User: The site on ribosomal protein uL30 from the Terrabacteria group mixes small hydrophobic side chains with positively charged arginines. How does a 67-residue minibinder accommodate both?

Target: MAASLRVTQIKSTISHIARNRATVRALGLKRIGHTVEIPDNPATRGMVRQVRFLVTVEEVGGSSKSTAAAANADAGEEKA

Starting binder: SPPPGWLSLQELLAIAREVLRRYGIDESITRREARRIIRRRYPKVSEEDIDVLYDMIRGYVRAMRNQ

A model of the two together, with the target as the first chain:
Amino acid sequence: MAASLRVTQIKSTISHIARNRATVRALGLKRIGHTVEIPDNPATRGMVRQVRFLVTVEEVGGSSKSTAAAANADAGEEKA
Amino acid sequence: SPPPGWLSLQELLAIAREVLRRYGIDESITRREARRIIRRRYPKVSEEDIDVLYDMIRGYVRAMRNQ
Repeated sequence: MAASLRVTQIKSTISHIARNRATVRALGLKRIGHTVEIPDNPATRGMVRQVRFLVTVEEVGGSSKSTAAAANADAGEEKA
Repeated sequence: SPPPGWLSLQELLAIAREVLRRYGIDESITRREARRIIRRRYPKVSEEDIDVLYDMIRGYVRAMRNQ
């Protein structure tokens, strides 16, 4: 988990559903090219995930992460 | 300063955390159910903010599932 997420709007919200526009607005993004910095927690990750196609995300201050990404790739979704 | 027309990100985060702590959100929660729970305690929250709160709650559900 990082200390914060730096989120930049790279696409217009005009052609997107109202839910995605609301999420972009709540992130504080006002226009293409606008960048905001938000806390990194499960709630904010849920917001960013919802609008992944409209933004880029940069983790800030993340240093000692678990190997969860690599473990997830290795484990995948197994059938028990 | 003028009265707010919507909630800030920090206010929304606080509400989502409080809802989760108080109501114990289930993996199976639908958007309609989440709206009902949120409206009951926070009747002034806009429809748009409810959608944001639902995205937040779904983020917590995903985090719980990974444990």

Reply: Each step tests binder substitutions against the reference, the best design so far. All structures and changes in binding are computed, with no measurement to confirm them.

User: Binder Val52 touches target Ala22, Ala26 and Met47; Met56 touches Ala43 and Met47; Tyr60, Pro42 and Ala43; and Arg62, Arg49. What do Val52Asn, Met56Arg, Tyr60Phe and Arg62Gly do to affinity?

Reply: They sharply reduce predicted affinity, and no reliable complex emerges. Polar groups facing target Met47 may be costly to bury.

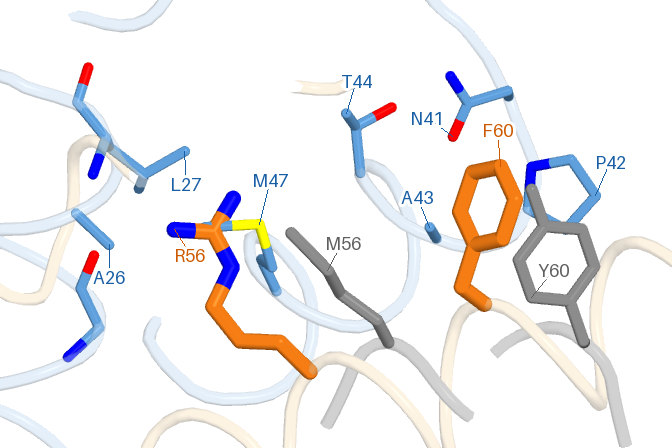
Met56Arg and Tyr60Phe overlaid on the reference pose near target Pro42, Ala43 and Met47, with old side chains gray, new ones orange and target residues blue. Throughout, dashed lines are the polar contacts of just the one model drawn; some don't hold up in repeat predictions, and the text doesn't count them.

User: Binder Leu12 grazes target Ala26, while Asp55 hydrogen-bonds to Thr23 and touches Met47 and Gln50. What is the effect of Leu12Ile and Asp55Ser, plus Tyr60Met?

Reply: Strongly negative, as modelled. The binder's placement becomes uncertain, so contacts cannot identify the cause.

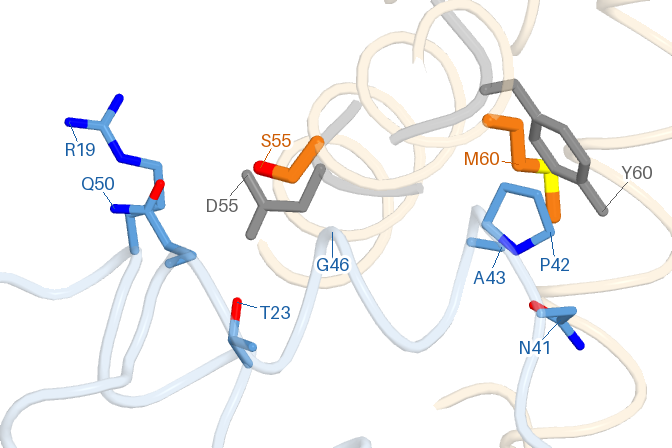
Asp55Ser and Tyr60Met overlaid on the reference pose near target Thr23 and Pro42.

User: Binder Leu13 skims target Pro39, Asn41, Ala43 and Thr44. Arg31 lies near target Arg19, which Asp51 touches. How would you categorise Leu13Phe, Arg31Leu, Asp51Thr and Asp55Leu?

Reply: Strongly affinity-reducing, by prediction. Phe13 presses against those four neighbours, Leu31 has no lasting partner, and Thr51 keeps target Arg19. Leu55 meets target Arg19 and Gln50 but loses Thr23 and Met47, which may contribute.

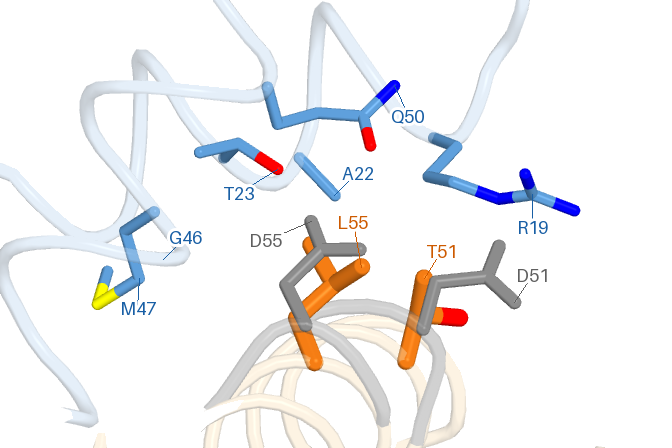
Asp55Leu and Asp51Thr near target Arg19, Thr23 and Gln50.

User: Binder Gly59, in helix 3, just reaches target Pro42 and Gly46. Is Gly59Ile with Leu13His and Met56Phe worth synthesizing for tighter binding?

Reply: No, it is predicted to bind far worse. No dependable pose is found, perhaps because the added bulk crowds the target around Ala43.

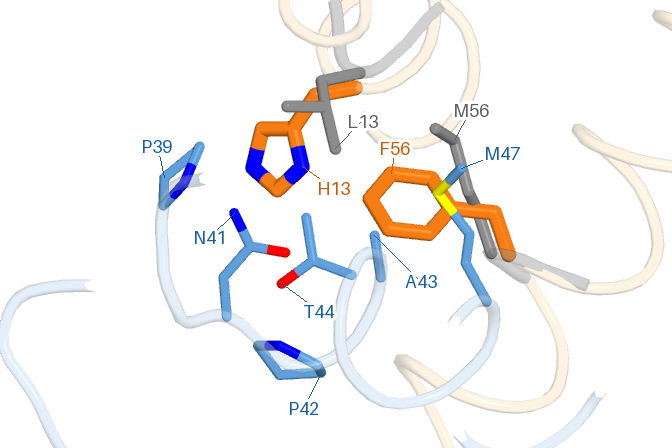
Met56Phe and Leu13His overlaid on the reference pose near target Ala43, Thr44 and Met47.

User: Is Asp55Asn alone, at the hydrogen bond to target Thr23, likely to strengthen binding?

Reply: No, the prediction is roughly neutral. Asn55 keeps that bond and target Gln50 while losing Met47, so the negative charge seems dispensable. The reference stays.

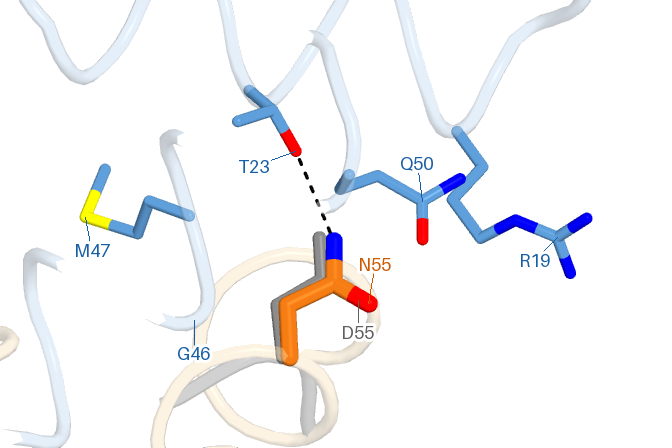
Asp55Asn near target Thr23, Met47 and Gln50.

User: Binder Trp6, in a loop, rests against target Arg25. Does Trp6Tyr improve complementarity?

Reply: Yes, predicted binding improves, and this becomes the reference. Tyr6 keeps target Arg25, and binder Pro3 joins it. The smaller ring may let the loop settle closer.

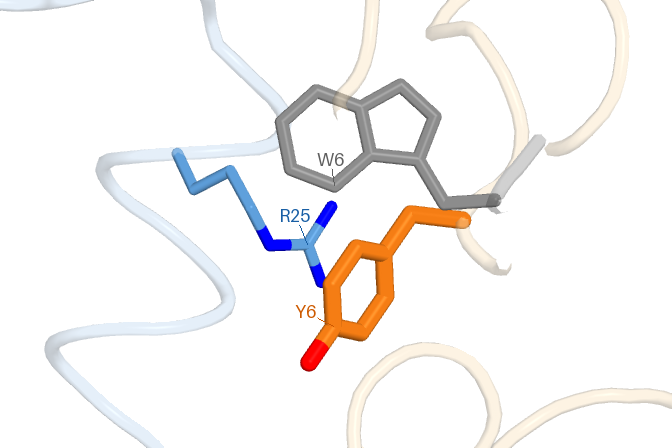
Trp6Tyr beside target Arg25.

User: Binder Leu13 now touches target Thr44, and Glu48 touches Ala22 and salt-bridges Arg25. What do Leu13Arg, Glu48Gln and Met56Gln do to affinity?

Reply: They greatly lower computed affinity, leaving no trustworthy pose. Neutralising a salt bridge and making two hydrophobic contacts polar could each hurt.

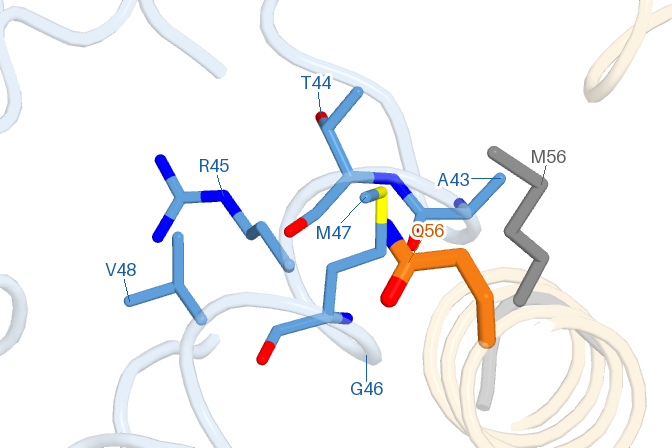
Met56Gln overlaid on the reference pose near target Ala43 and Met47.

User: Binder Tyr6 touches target Arg25; in helix 1, Leu12 grazes Ala26 and Leu20 has no regular target partner. What is the effect of Tyr6Trp, Leu12Arg and Leu20Ala?

Reply: Very negative, in the prediction. Arg12 still grazes target Ala26, but target Arg25 loses binder residues 6 and 3 and a salt bridge from Asp49. Binder Leu13 leaves target Thr44, and binder Arg58 approaches the like-charged Arg19. Removing two leucines may disturb the binder's own packing.

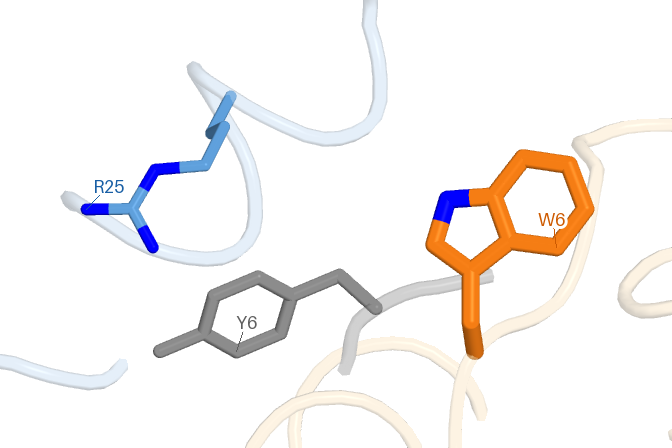
Tyr6Trp with target Arg25.

User: How would you classify Val52Tyr, Gly59Ile and Arg62Gln, at positions facing target Ala26, Gly46 and Arg49 respectively?

Reply: As markedly affinity-reducing in the model, with no convincing pose. Tyrosine and isoleucine may be too large where helix 3 approaches the target.

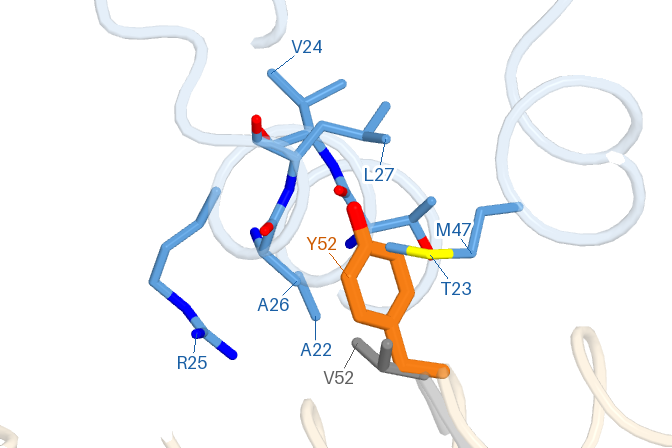
Val52Tyr overlaid on the reference pose near target Ala22, Ala26 and Met47.

User: Binder Asp51 touches target Arg19, Asp55 now salt-bridges it, and Tyr60 covers Pro42 and Ala43. Do Asp51Leu, Asp55Ile and Tyr60Leu merit synthesis?

Reply: Yes, binding is expected to improve, and all three enter the reference. Leu51 touches target Ala18 and Arg19; Ile55 meets Arg19, Gly46, Met47 and Gln50; and Leu60 keeps both partners. Binder Arg62 stops packing against target Arg49. Hydrophobic contact, possibly along arginine's carbon chain, seems to outweigh the lost polar bonds, though no substitution is isolated.

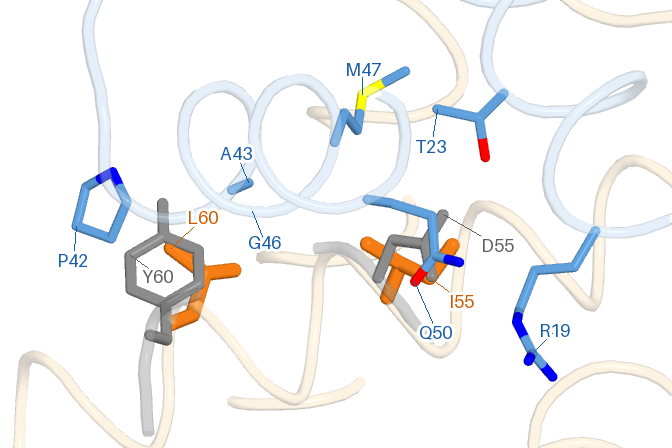
Asp55Ile and Tyr60Leu near target Arg19, Pro42 and Met47.

User: Binder Leu9 sits against target Ile38 and Met47, and Arg17 brushes Asn41. Are Leu9Asp and Arg17Gly, with Tyr6Ile and Leu60Met, likely to strengthen binding?

Reply: No, they are predicted to weaken it severely, and the pose is unresolved. Burying aspartate against two hydrophobic residues is a plausible cause.

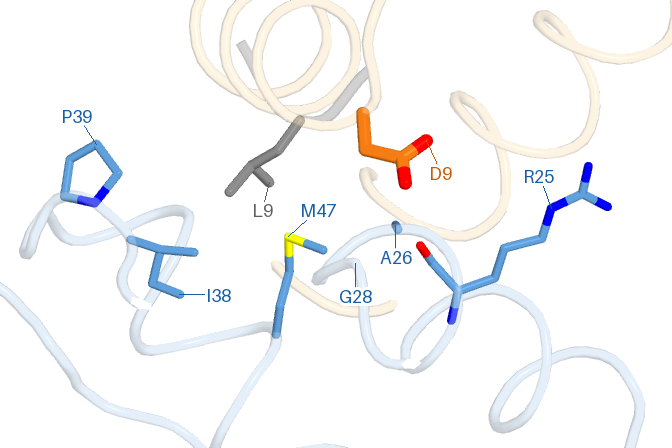
Leu9Asp near target Ile38 and Met47.

User: Binder Ser1 has no stable partner, Gln10 skims target Pro39, and Arg31 remains near Arg19. Do Ser1Gly, Gln10Met and Arg31Tyr improve complementarity?

Reply: No, modelled binding is about unchanged, so the reference stands. Met10 settles on target Pro39, Tyr31 makes no lasting contact, and binder Leu13 shifts from target Thr44 to Asn41. These effects may be small or cancel.

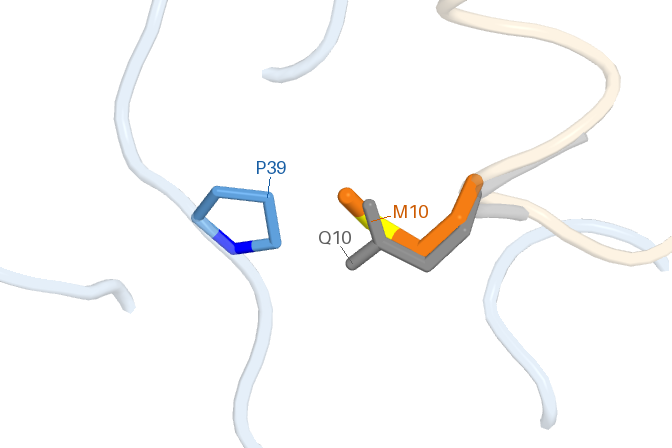
Gln10Met beside target Pro39.

User: Binder Leu9 and Ile55 share target Met47, Arg31 neighbours Arg19, and Leu60 covers Pro42. What do Leu9Phe, Arg31Asp, Ile55Arg and Leu60Phe do to affinity?

Reply: Predicted affinity falls steeply, without a credible pose. Arg55 could repel target Arg19, and the phenylalanines may crowd the interface.

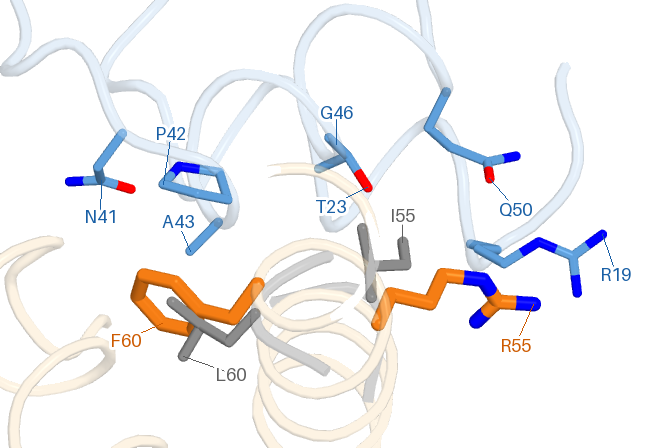
Ile55Arg and Leu60Phe overlaid on the reference pose near target Arg19 and Pro42.

User: Binder Pro3 and Tyr6 touch target Arg25, while Leu51 and Ile55 touch Arg19. What is the effect of Pro3Ile, Tyr6Phe, Leu51Arg and Ile55Val?

Reply: Heavily negative, as computed. Phe6 holds target Arg25, but Ile3 hardly reaches it. Arg51 touches target Ala18 and Ala22, Val55 keeps only Gly46 and Met47, and binder Leu60 loses Pro42. Thinner packing, especially at target Arg19, may be responsible.

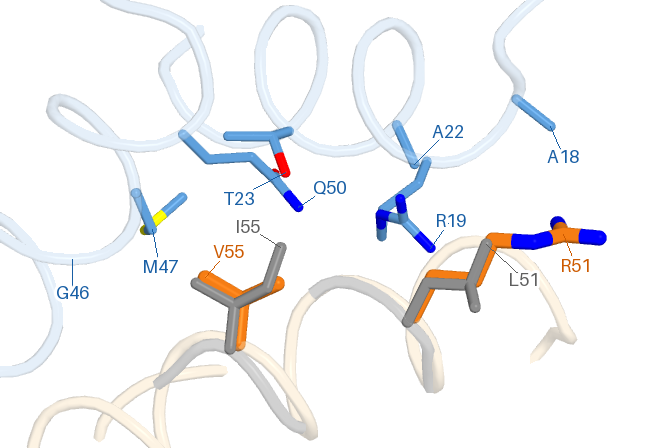
Ile55Val and Leu51Arg near target Ala18, Arg19 and Met47.

User: Binder Tyr6 and Glu48 engage target Arg25, and Leu60 covers Pro42 and Ala43. Which category fits Tyr6Trp, Glu48Asn and Leu60Val?

Reply: Strongly affinity-reducing, by prediction. Val60 keeps both partners and Asn48 keeps target Ala22, but the salt bridge disappears, Trp6 disengages, and binder Ile55 loses Gly46. A loosened hold on target Arg25 is the likeliest reason.

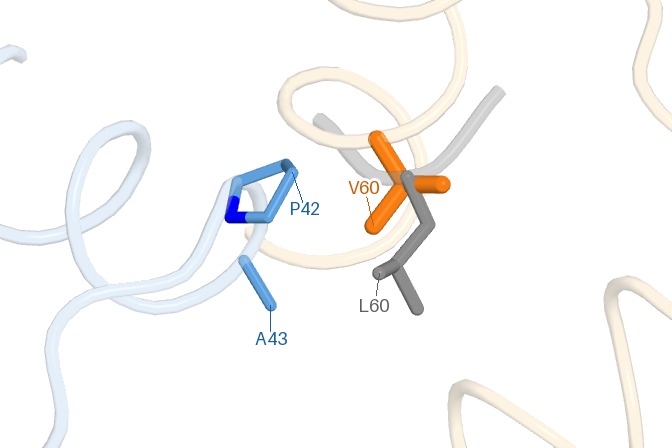
Leu60Val beside target Pro42 and Ala43.

User: Binder Arg62 remains near target Arg49. Is Arg62Glu worth making with Gln10Met, Arg31Tyr and Leu60Val, near target Pro39, Arg19 and Pro42 respectively?

Reply: Yes, predicted binding improves, and all four join the reference. Met10 rests on target Pro39, Val60 keeps Pro42 and Ala43, and binder Ile55 loses Gly46. Tyr31 and Glu62 have no persistent partners. Since Gln10Met and Arg31Tyr appear in an earlier neutral step, relieving repulsion at position 62 is a plausible explanation, though Val60 may contribute.

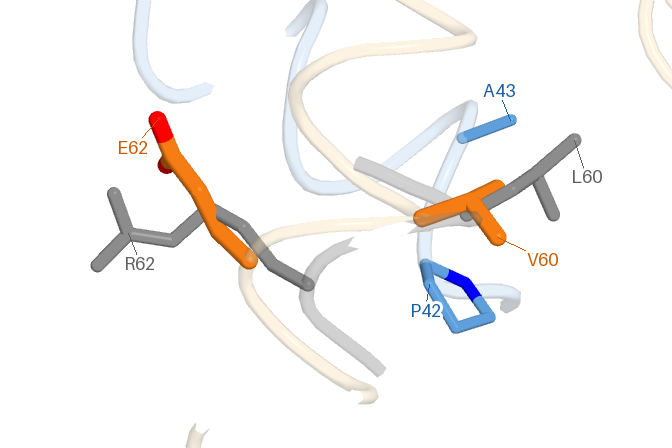
Leu60Val and Arg62Glu with target Pro42 and Ala43.

User: Binder Glu48 and Asp49 salt-bridge target Arg25, and Ile55 touches Arg19, Met47 and Gln50. Are Glu48Asp, Asp49Gln and Ile55His likely to strengthen binding?

Reply: No, they are expected to weaken it greatly. Asp48 keeps only target Ala22, Gln49 disengages, His55 keeps only Gln50, and binder Leu51 shifts from Ala18 to Arg19. Losing both bridges alongside hydrophobic packing probably explains it.

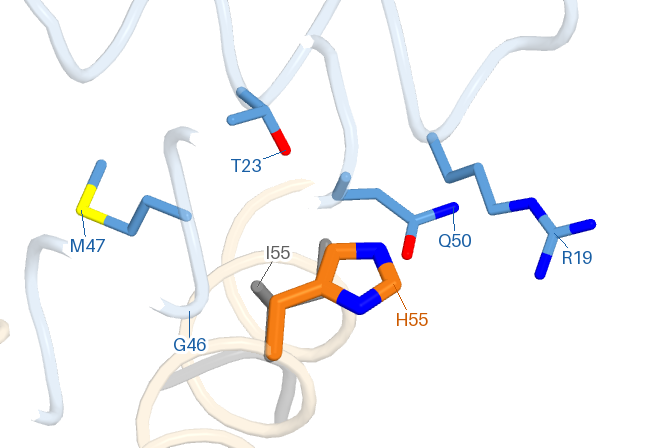
Ile55His near target Arg19, Met47 and Gln50.

User: Which design comes out best?

Reply: The one carrying Trp6Tyr, Gln10Met, Arg31Tyr, Asp51Leu, Asp55Ile, Tyr60Val and Arg62Glu. It is predicted to bind far better than the start, with a confidently modelled interface.

Final binder: SPPPGYLSLMELLAIAREVLRRYGIDESITYREARRIIRRRYPKVSEEDILVLYIMIRGVVEAMRNQ

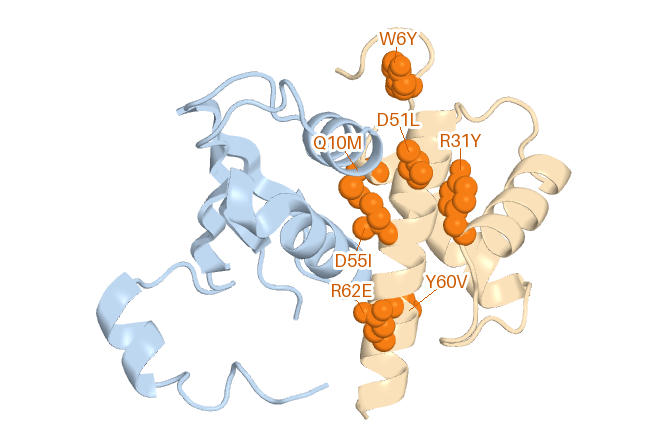
The final complex, with the target pale blue, the binder pale orange and substituted side chains as orange spheres.

User: What does this target want from a binder?

Reply: The predictions favor a hydrophobic centre, with binder Leu9, Val52, Ile55 and Met56 surrounding target Met47. Nonpolar side chains extend it: binder Leu51 on target Ala18, Met10 on Pro39, Leu13 on Thr44, and Val60 and Ala63 on Pro42. At target Arg25, they favor packing from binder Pro3 and Tyr6, plus salt bridges from Glu48 and Asp49.

They disfavor stripping those acids, restoring tryptophan at 6, placing polar groups at 9, 13, 52 or 56, adding bulk at 52 or 59, and putting positive charge near target Arg19 or Arg49. Most of these cautions are inferred from substitutions made together, so individual blame remains uncertain.